User: The target is palmitoyl-protein thioesterase ABHD10, mitochondrial, from Alphaproteobacteria.

Target sequence: MADYLTTDTGRKLAYHKTDGTGPGIVFLGGFMSDMSGTKAVWLEDWARSQGRAFLRFDYSGHGESSGAFTDGCIGDWAADAMAAVSALTEGPQVLVGSSMGGWIALLLARAMPQRVHALVGIAAAPDFTEDSMWPGLTDAQRTEILEKGQTTLLNDYDAPYTLTRRLFEDGRDQLVLRSPLPLPFPVRLLQGTKDDAVATSVPLRLMEHADCPDLRLELVKDEDHRFSSPRCLNLIARAIEEVS

Starting minibinder sequence: MWKALGEMIARELAELERRHEPDHVIIHKRWANVEGKPEIQLVVEFWLDGELYARYEFSQEELEEMERAR

Structure prediction before any mutation:
């Protein structure tokens, strides 16, 4: 059963917190994911076995948190993450961000650098609303968003999902690859070579762009966007250990 | 400049797959002391079963030249 944090704006964020030694670990999930996913739960169990403090939570509109997914945007979800880190953790944290969660981690690093010990990005997708999602839509879909405020897509699960105008407009305000990006802490990026959602050029661009004295990218053969095989989970744990 | 690097990594993975089956590539951006001055260097390593079997180092100038040659 999850605990809940009520933010200053009235959003209720579901979370699971494990007490332990620092630096603590915060898992930041991806777009349309929730904190019950394989990586989040596995890392919680691993952190507990190590006696490490650990936090996982759902952004508003995701999982057990309040609000509708279609009411949210990157800025809202970054604010949710800042609220969770501020209220539920102490000191600098190792931020572990998957996909969108990697972008959220970079936004946290920009807004509250004193709270970031290190960053581990898993198939991290900075700027994806502007750099991949919007260009990947059809002309009809873009027109529908601009004229009707949203469009609905089928995904690989046959369940539809909705992309709103607000998501894209706000996403343009959250870009991290168009201006100086100081990351004065260790950064580890992990990605599979068969990731069909995030191209290898994305982490390479992040490496080129960021001002970071200790940055590594590990490309793992034949792994996909989920990056959650047993090998992948062990690599994530190793990355956390290296930067702790 | 990083498009040329991505193309090189893809070519090396294809070449090594014919002769070896690398299981991961590590790319490390680091500062190095070159003739008393700090310079950014990029190190690319190809690994198989915990063994390093190919390693490349690129200076900032070499990375820039790779992009110019595209």
């Amino acid at each position: 059963m999850a605990d809940y944090l009520t933010t200053d704006t009235g959003r209720k964020l579901a979370y699971h917190k494990t007490d332990g030694t620092g630096p603590g670990i915060v898992f930041l999930g991806g777009f349309m994911s929730d904190m019950s996913g394989t990586k989040a739960v596995w890392l919680e169990d691993w952190a507990r076995s190590q006696g490490r403090a650990f936090l996982r939570f759902d952004y508003s509109g995701h999982g057990e948190s309040s609000g509708a997914f279609t009411d949210g945007c990157i800025g809202d979800w970054a604010a949710d993450a800042m609220a969770a880190v501020s209220a539920l953790t102490e000191g600098p944290q190792v931020l572990v961000g998957s996909s969108m969660g990697g972008w959220i981690a970079l936004l946290l690093a920009r807004a509250m650098p004193q709270r970031v010990h290190a960053l581990v990005g898993i198939a991290a997708a900075p700027d994806f609303t502007e750099d991949s999602m919007w260009p990947g839509l059809t002309d009809a879909q873009r027109t529908e968003i601009l004229e009707k405020g949203q469009t609905t897509l089928l995904n690989d699960y046959d369940a539809p999902y909705t992309l709103t105008r607000r998501l894209f407009e706000d996403g343009r305000d959250q870009l991290v690859l168009r201006s100086p990006l100081p990351l004065p802490f260790p950064v580890r990026l992990l990605q599979g070579t068969k990731d069909d959602a995030v191209a290898t050029s994305v982490p390479l661009r992040l490496m080129e762009h960021a001002d970071c004295p200790d940055l590594r990218l590990e490309l793992v053969k034949d792994e996909d966007h989920r990056f959650s095989s047993p090998r992948c989970l062990n690599l994530i744990a190793r990355a956390i250990e290296e930067v702790s | 400049m990083w498009k040329a690097l991505g193309e090189m990594i893809a070519r090396e993975l294809a070449e090594l797959e014919r002769r070896h089956e690398p299981d991961h590539v590590i790319i490390h951006k680091r500062w190095a002391n070159v003739e008393g001055k700090p310079e950014i260097q990029l190190v690319v390593e190809f690994w198989l079963d915990g063994e390093l079997y190919a390693r490349y180092e690129f200076s900032q100038e070499e990375l820039e030249e790779m992009e110019r040659a595209r």

All structures here are models, and the binding effects estimated from them have not been tested by experiment.

What does methionine in place of His28, on the binder's first strand, do?

Reply: Predicted binding is unchanged. Histidine rests against target Arg216, and methionine does the same, which suggests that this contact does not require a ring. The starting design remains the parent, the sequence from which the next mutant is made.

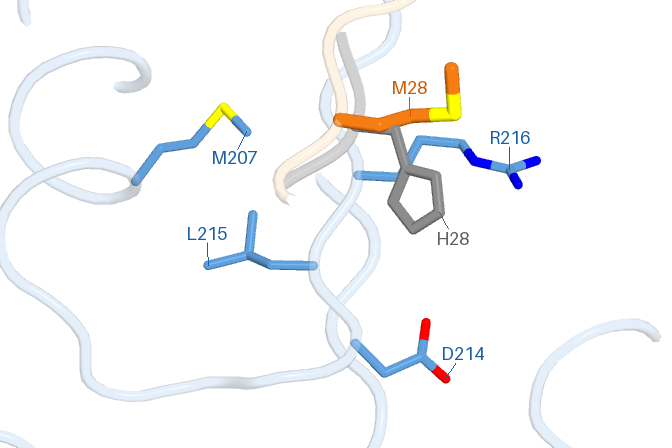
Methionine (orange) in place of His28 (gray), with target Met207, Asp214, Leu215 and Arg216 in blue. Each close-up shows one of several predicted models, with close polar atoms joined by dashes; only those that persist from model to model count as bonds in the text.

User: What about phenylalanine in place of Trp2, together with tyrosine in place of His20?

Reply: The pair is predicted to be harmless, with no gain, so the parent stays. In the binder's opening loop, Phe2 keeps tryptophan's contacts with target Met207 and Glu208 and adds Leu204, while binder Met1 leaves Glu208. Position 20, in the first helix, has no stable target contact with either side chain.

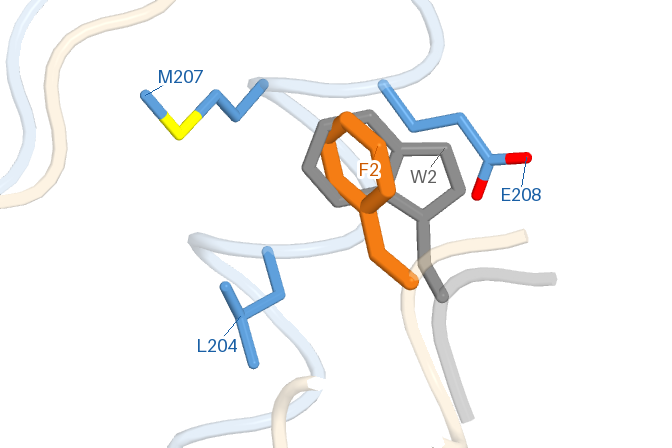
Phenylalanine in place of Trp2, beside target Leu204, Met207 and Glu208.

User: And valine in place of Ile27, on the first strand?

Reply: This leaves predicted binding unchanged and is not kept. Valine retains the backbone hydrogen bond to target Leu217 and the packing against Met207 and Leu217, but no longer reaches Leu219. Binder Ile9 picks up Leu219, perhaps compensating. Binder Met1 loses target Glu208, and binder Lys29 loses its Met207 packing and its backbone bond to Leu215, without evident cost.

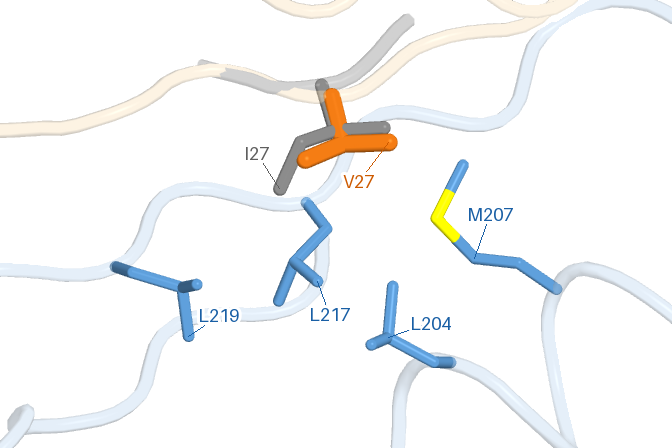
Valine in place of Ile27, among target Leu204, Met207, Leu217 and Leu219.

User: How does asparagine in place of Asp23, in the loop before that strand, fare?

Reply: The predicted effect is neutral, so Asp23 stays. Both residues hydrogen bond to target Lys221 backbone to backbone. Binder Met1 trades target Glu208 for Arg205, binder Val25 meets Leu219, and binder His28 bonds to Asp214. Simply removing the charge seems to matter little.

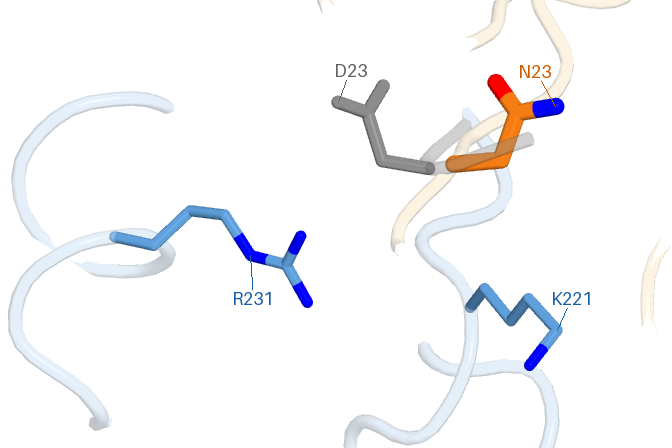
Asparagine in place of Asp23, near target Lys221 and Arg231.

User: Suppose a mutant has tyrosine in place of His20 and phenylalanine in place of Tyr56.

Reply: Predicted binding is improved, and this mutant becomes the parent. Neither position 20 nor position 56, on the third strand, steadily touches the target before or after, and binder Met1 loses its packing against target Glu208. The contacts do not explain the gain. An effect on the binder's own fold is possible, but this mutant cannot separate the two changes.

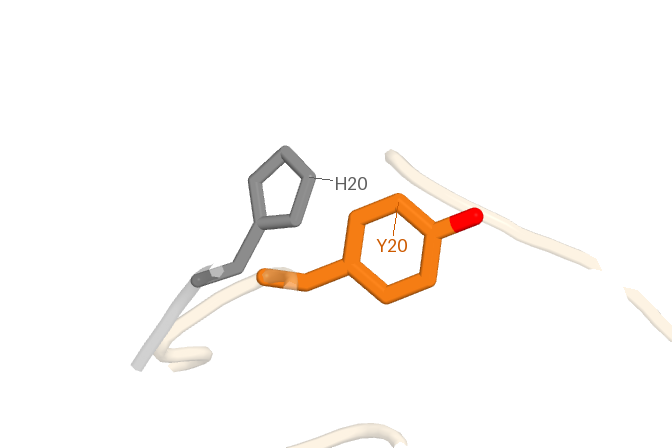
Tyrosine in place of His20, with the old binder superimposed on the new pose.

User: What happens with glycine in place of Asp23?

Reply: The predicted effect is strongly positive, and Gly23 is carried forward. The backbone bond to target Lys221 persists, and glycine's backbone also bonds to target Arg231. The backbones of binder Arg19 and Glu21 gain hydrogen bonds to Lys221, and binder Glu17 bonds to target Thr193, although binder His24 loses target Val220.

Since asparagine removes the charge without benefit, the likelier cause is glycine's lack of a side chain. It permits backbone angles that other residues resist, which may let the loop settle against the target.

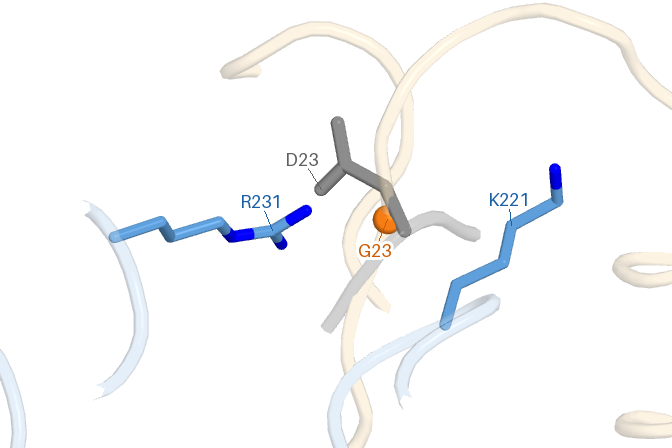
Glycine in place of Asp23, with target Lys221 and Arg231.

User: How about leucine in place of Lys29, on the first strand?

Reply: Predicted binding is reduced, so the parent keeps lysine. Lys29 lies against target Met207, hydrogen bonds to the backbones of Met207 and Ala210, and pairs its own backbone with Leu215. With leucine the pose shifts: the residue pairs with target Leu217 and packs among Met207, Leu217 and Leu219.

Binder Leu13, Pro22 and His24 find new contacts, but the hydrogen bonds just gained by Glu17, Arg19 and Glu21 disappear. Lysine's amino group suits exposed carbonyls at the end of a target helix, and may hold the strand in register.

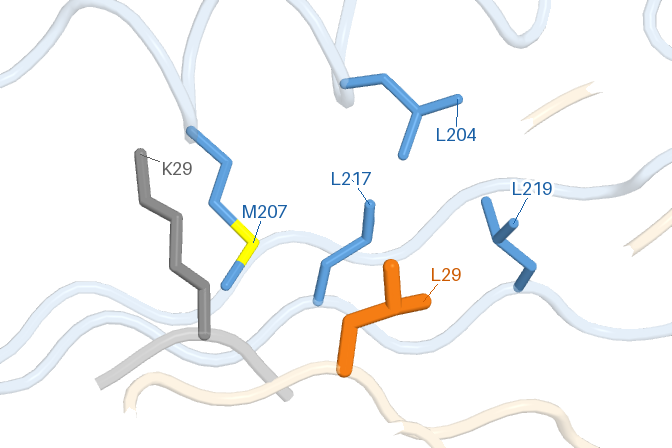
Leucine in place of Lys29, with the old binder overlaid on the new pose near target Leu204, Met207, Leu217 and Leu219.

User: What does glutamate in place of Pro38 do?

Reply: It is predicted to be harmless, though it earns no place in the parent. Neither residue makes lasting contact with the target from this binder loop, which may be why the added charge and flexibility are tolerated.

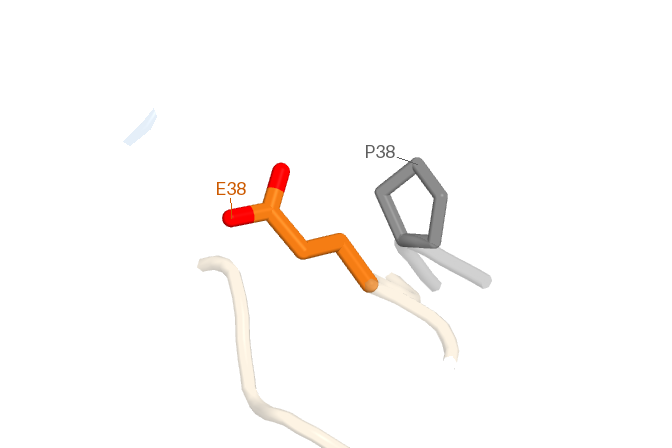
Glutamate in place of Pro38 in the binder.

User: And valine in place of Ile9, in the first helix?

Reply: Predicted binding is unchanged, and Ile9 stays. Isoleucine sits against target Leu204, whereas the shorter valine only grazes target Leu219. That particular hydrophobic contact appears dispensable.

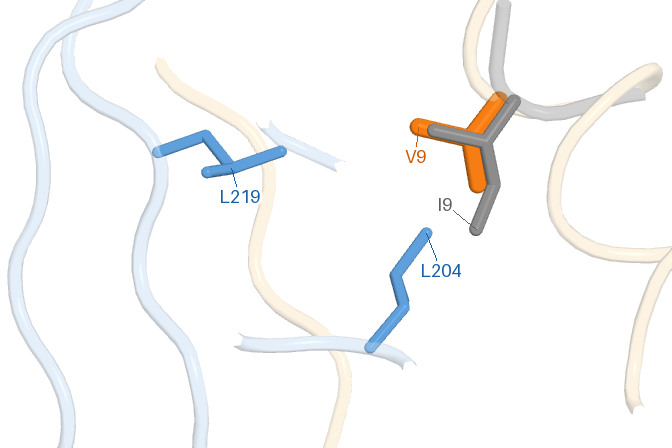
Valine in place of Ile9, near target Leu204 and Leu219.

User: What comes of proline in place of Glu35, in the loop after the first strand?

Reply: This change is predicted to be helpful and joins the parent. Neither residue holds a target contact, so the effect is presumably indirect, perhaps through proline stiffening the loop.

Elsewhere, binder Leu13 now packs against target Leu204 and Leu219. The backbone bond from binder Met1 to target Glu208 becomes a backbone-to-backbone one, while binder Trp2 lets go of Met207 and Glu208.

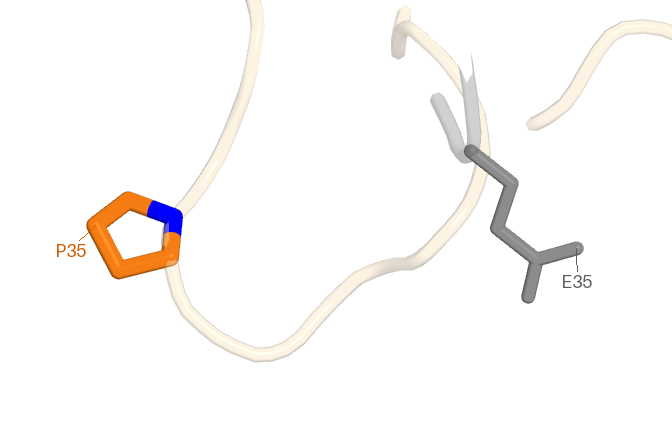
Proline in place of Glu35, with the old binder aligned to the new pose.

User: What about lysine in place of Gly6, in the first helix?

Reply: The predicted effect is negative, and glycine is retained. Gly6 hardly reaches target Glu208, while lysine packs against it and binder Lys3 gains a salt bridge to it. These favorable-looking contacts do not account for the loss. A long side chain may be awkward where the binder's helix approaches the target.

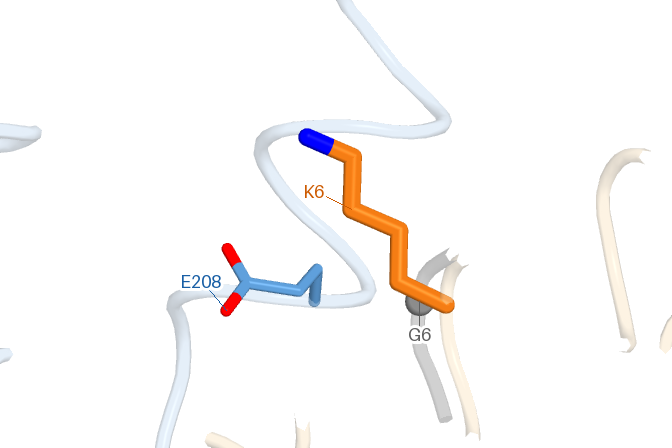
Lysine in place of Gly6, beside target Glu208.

User: How does tyrosine in place of Glu21, in the loop after the first helix, compare?

Reply: Predicted binding is unchanged, as is the parent. Glutamate and tyrosine each just brush target Lys221, so the negative charge seems to contribute little despite the nearby lysine.

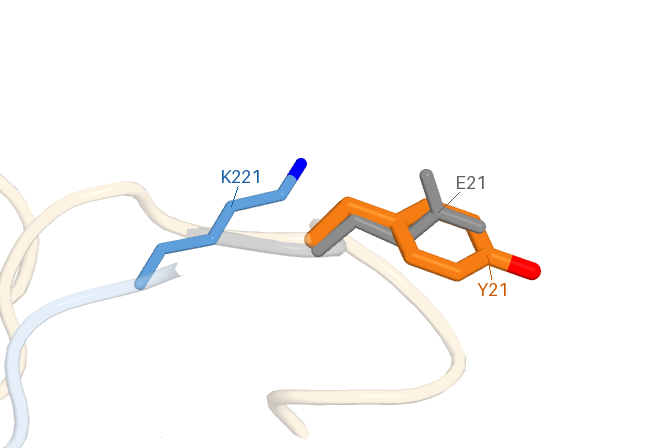
Tyrosine in place of Glu21, next to target Lys221.

User: What if a mutant carries proline in place of Leu13 and histidine in place of Arg30?

Reply: Predicted binding is sharply reduced, and both changes are dropped. In the parent, Leu13 covers target Leu204 and Leu219, and Arg30, on the first strand, leans on target Asp214. The mutant cannot be placed reliably on the target, so its contacts are unknown.

Proline lacks the backbone NH that a helix needs and could disrupt the first helix, while histidine gives up arginine's reach and most of its charge beside an acidic residue. Either or both could be responsible.

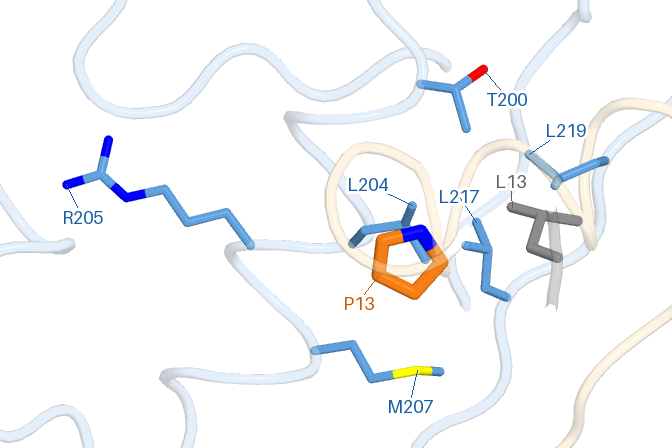
Proline in place of Leu13, with the mutant overlaid on the parent's pose near target residues including Leu204, Met207 and Leu219.

User: And tryptophan in place of His28?

Reply: The change is predicted to be harmless but is not adopted. Like histidine, tryptophan hydrogen bonds to target Asp214 and lies against Arg216. Both offer a ring NH and a flat face, and the extra bulk apparently adds nothing. Along with the methionine mutant, this suggests a permissive strand position.

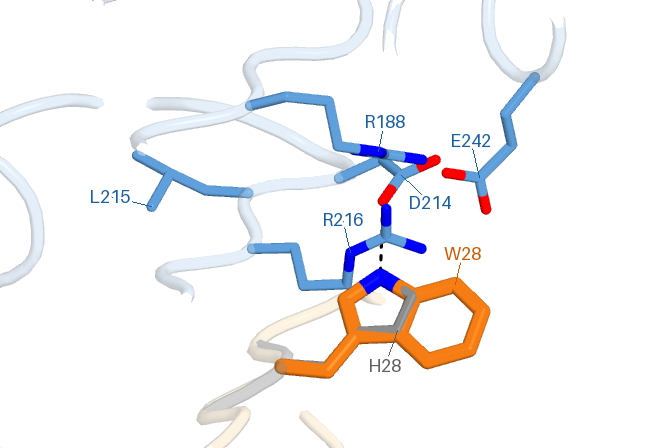
Tryptophan in place of His28, with target residues including Arg188, Asp214 and Arg216.

User: What does histidine in place of Tyr20, restoring the starting residue, do?

Reply: The predicted effect is neutral, and the parent keeps Tyr20. Neither side chain engages the target consistently. This hints that Phe56 matters more in the earlier paired gain, although the binder has since acquired other changes.

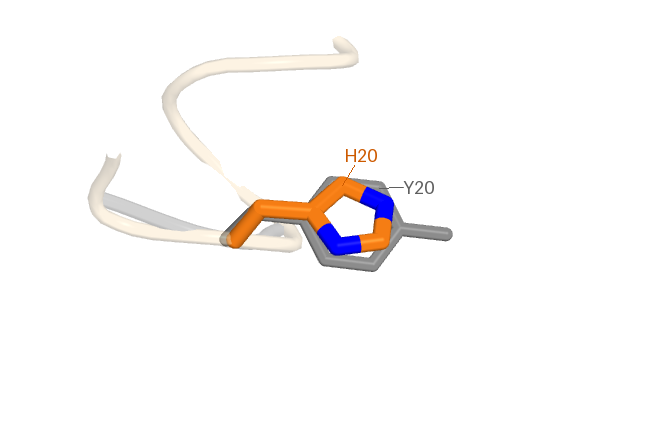
Histidine in place of Tyr20 in the binder.

User: How about glutamate in place of His24, on the first strand?

Reply: Predicted binding is unchanged, so His24 remains. Histidine packs against target Glu218 and hydrogen bonds to it. Glutamate keeps the packing but loses the bond and brings like charges together. The contacts do not show why this goes unpenalized, though nearby target Arg231 might offset the repulsion.

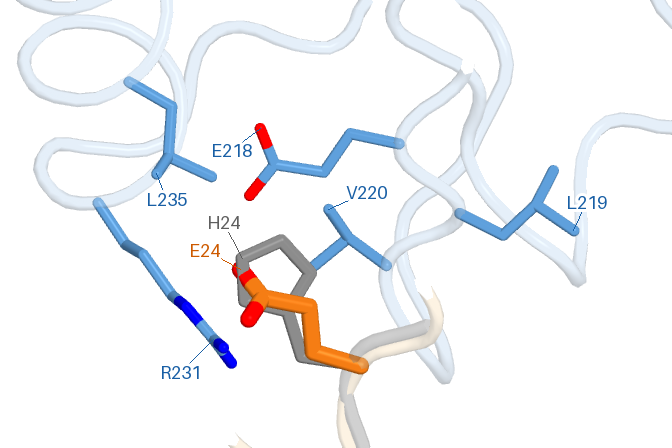
Glutamate in place of His24, with target residues including Glu218, Val220 and Arg231.

User: What happens with lysine in place of Glu17, in the first helix?

Reply: Reversing this charge is predicted to be harmless, and the parent stays as it is. Glu17 now only skims target Leu219, and lysine has no persistent contact, so there seems to be little to lose.

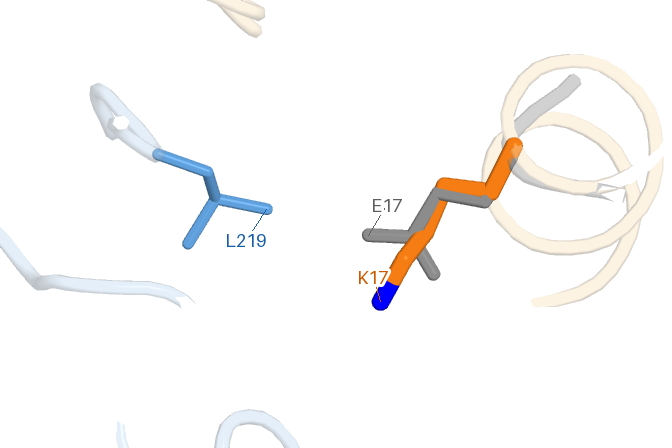
Lysine in place of Glu17, near target Leu219.

User: And tryptophan in place of Glu21?

Reply: It is predicted to be harmful and is not kept. Tryptophan packs against target Lys221, which glutamate scarcely touches, yet the closer contact brings no advantage. Because tyrosine is tolerated here, losing the charge or adding a ring is an unlikely cause. The larger indole may disturb the loop leading into the first strand.

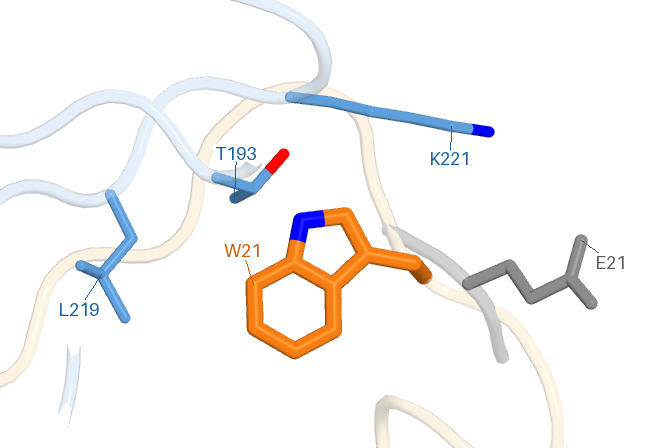
Tryptophan in place of Glu21, with target Thr193, Leu219 and Lys221.

User: Which design comes out best overall, and what does this target want from a binder?

Reply: The best design has tyrosine in place of His20, glycine in place of Asp23, proline in place of Glu35 and phenylalanine in place of Tyr56. Its predicted binding is greatly improved over the start, and its interface is modeled with confidence.

Final sequence: MWKALGEMIARELAELERRYEPGHVIIHKRWANVPGKPEIQLVVEFWLDGELYARFEFSQEELEEMERAR

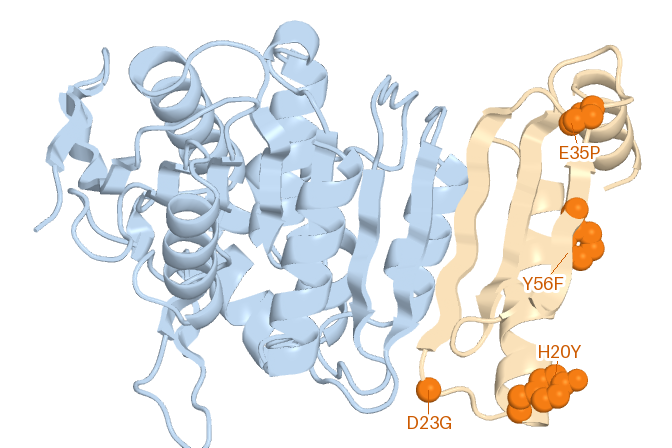
The final complex, with the target pale blue, the binder pale orange and side chains that differ from the start as orange spheres.

The predictions favor a binder strand that pairs with the edge of the target's sheet. Binder Gly23, Val25, Ile27, Lys29 and Trp31 form backbone hydrogen bonds with target Lys221, Leu219, Leu217, Leu215 and Pro213, respectively. Glycine is preferred at 23, at the strand's entrance, and lysine at 29, where it also bonds to the backbone of target Met207.

Hydrophobic side chains flank this pairing, with isoleucine or valine at 27 against target Met207, and leucine at 13 against Leu204 and Leu219. On the strand's other face, binder positions 24, 26, 28 and 30 meet the charged target residues Glu218, Arg216 and Asp214, and both 24 and 28 accept different chemistry. Away from the interface, the models favor Pro35 and the pair of Tyr20 and Phe56, in which the tyrosine appears optional.

The predictions argue against leucine at 29, lysine at 6, tryptophan at 21 and, above all, proline at 13 combined with histidine at 30.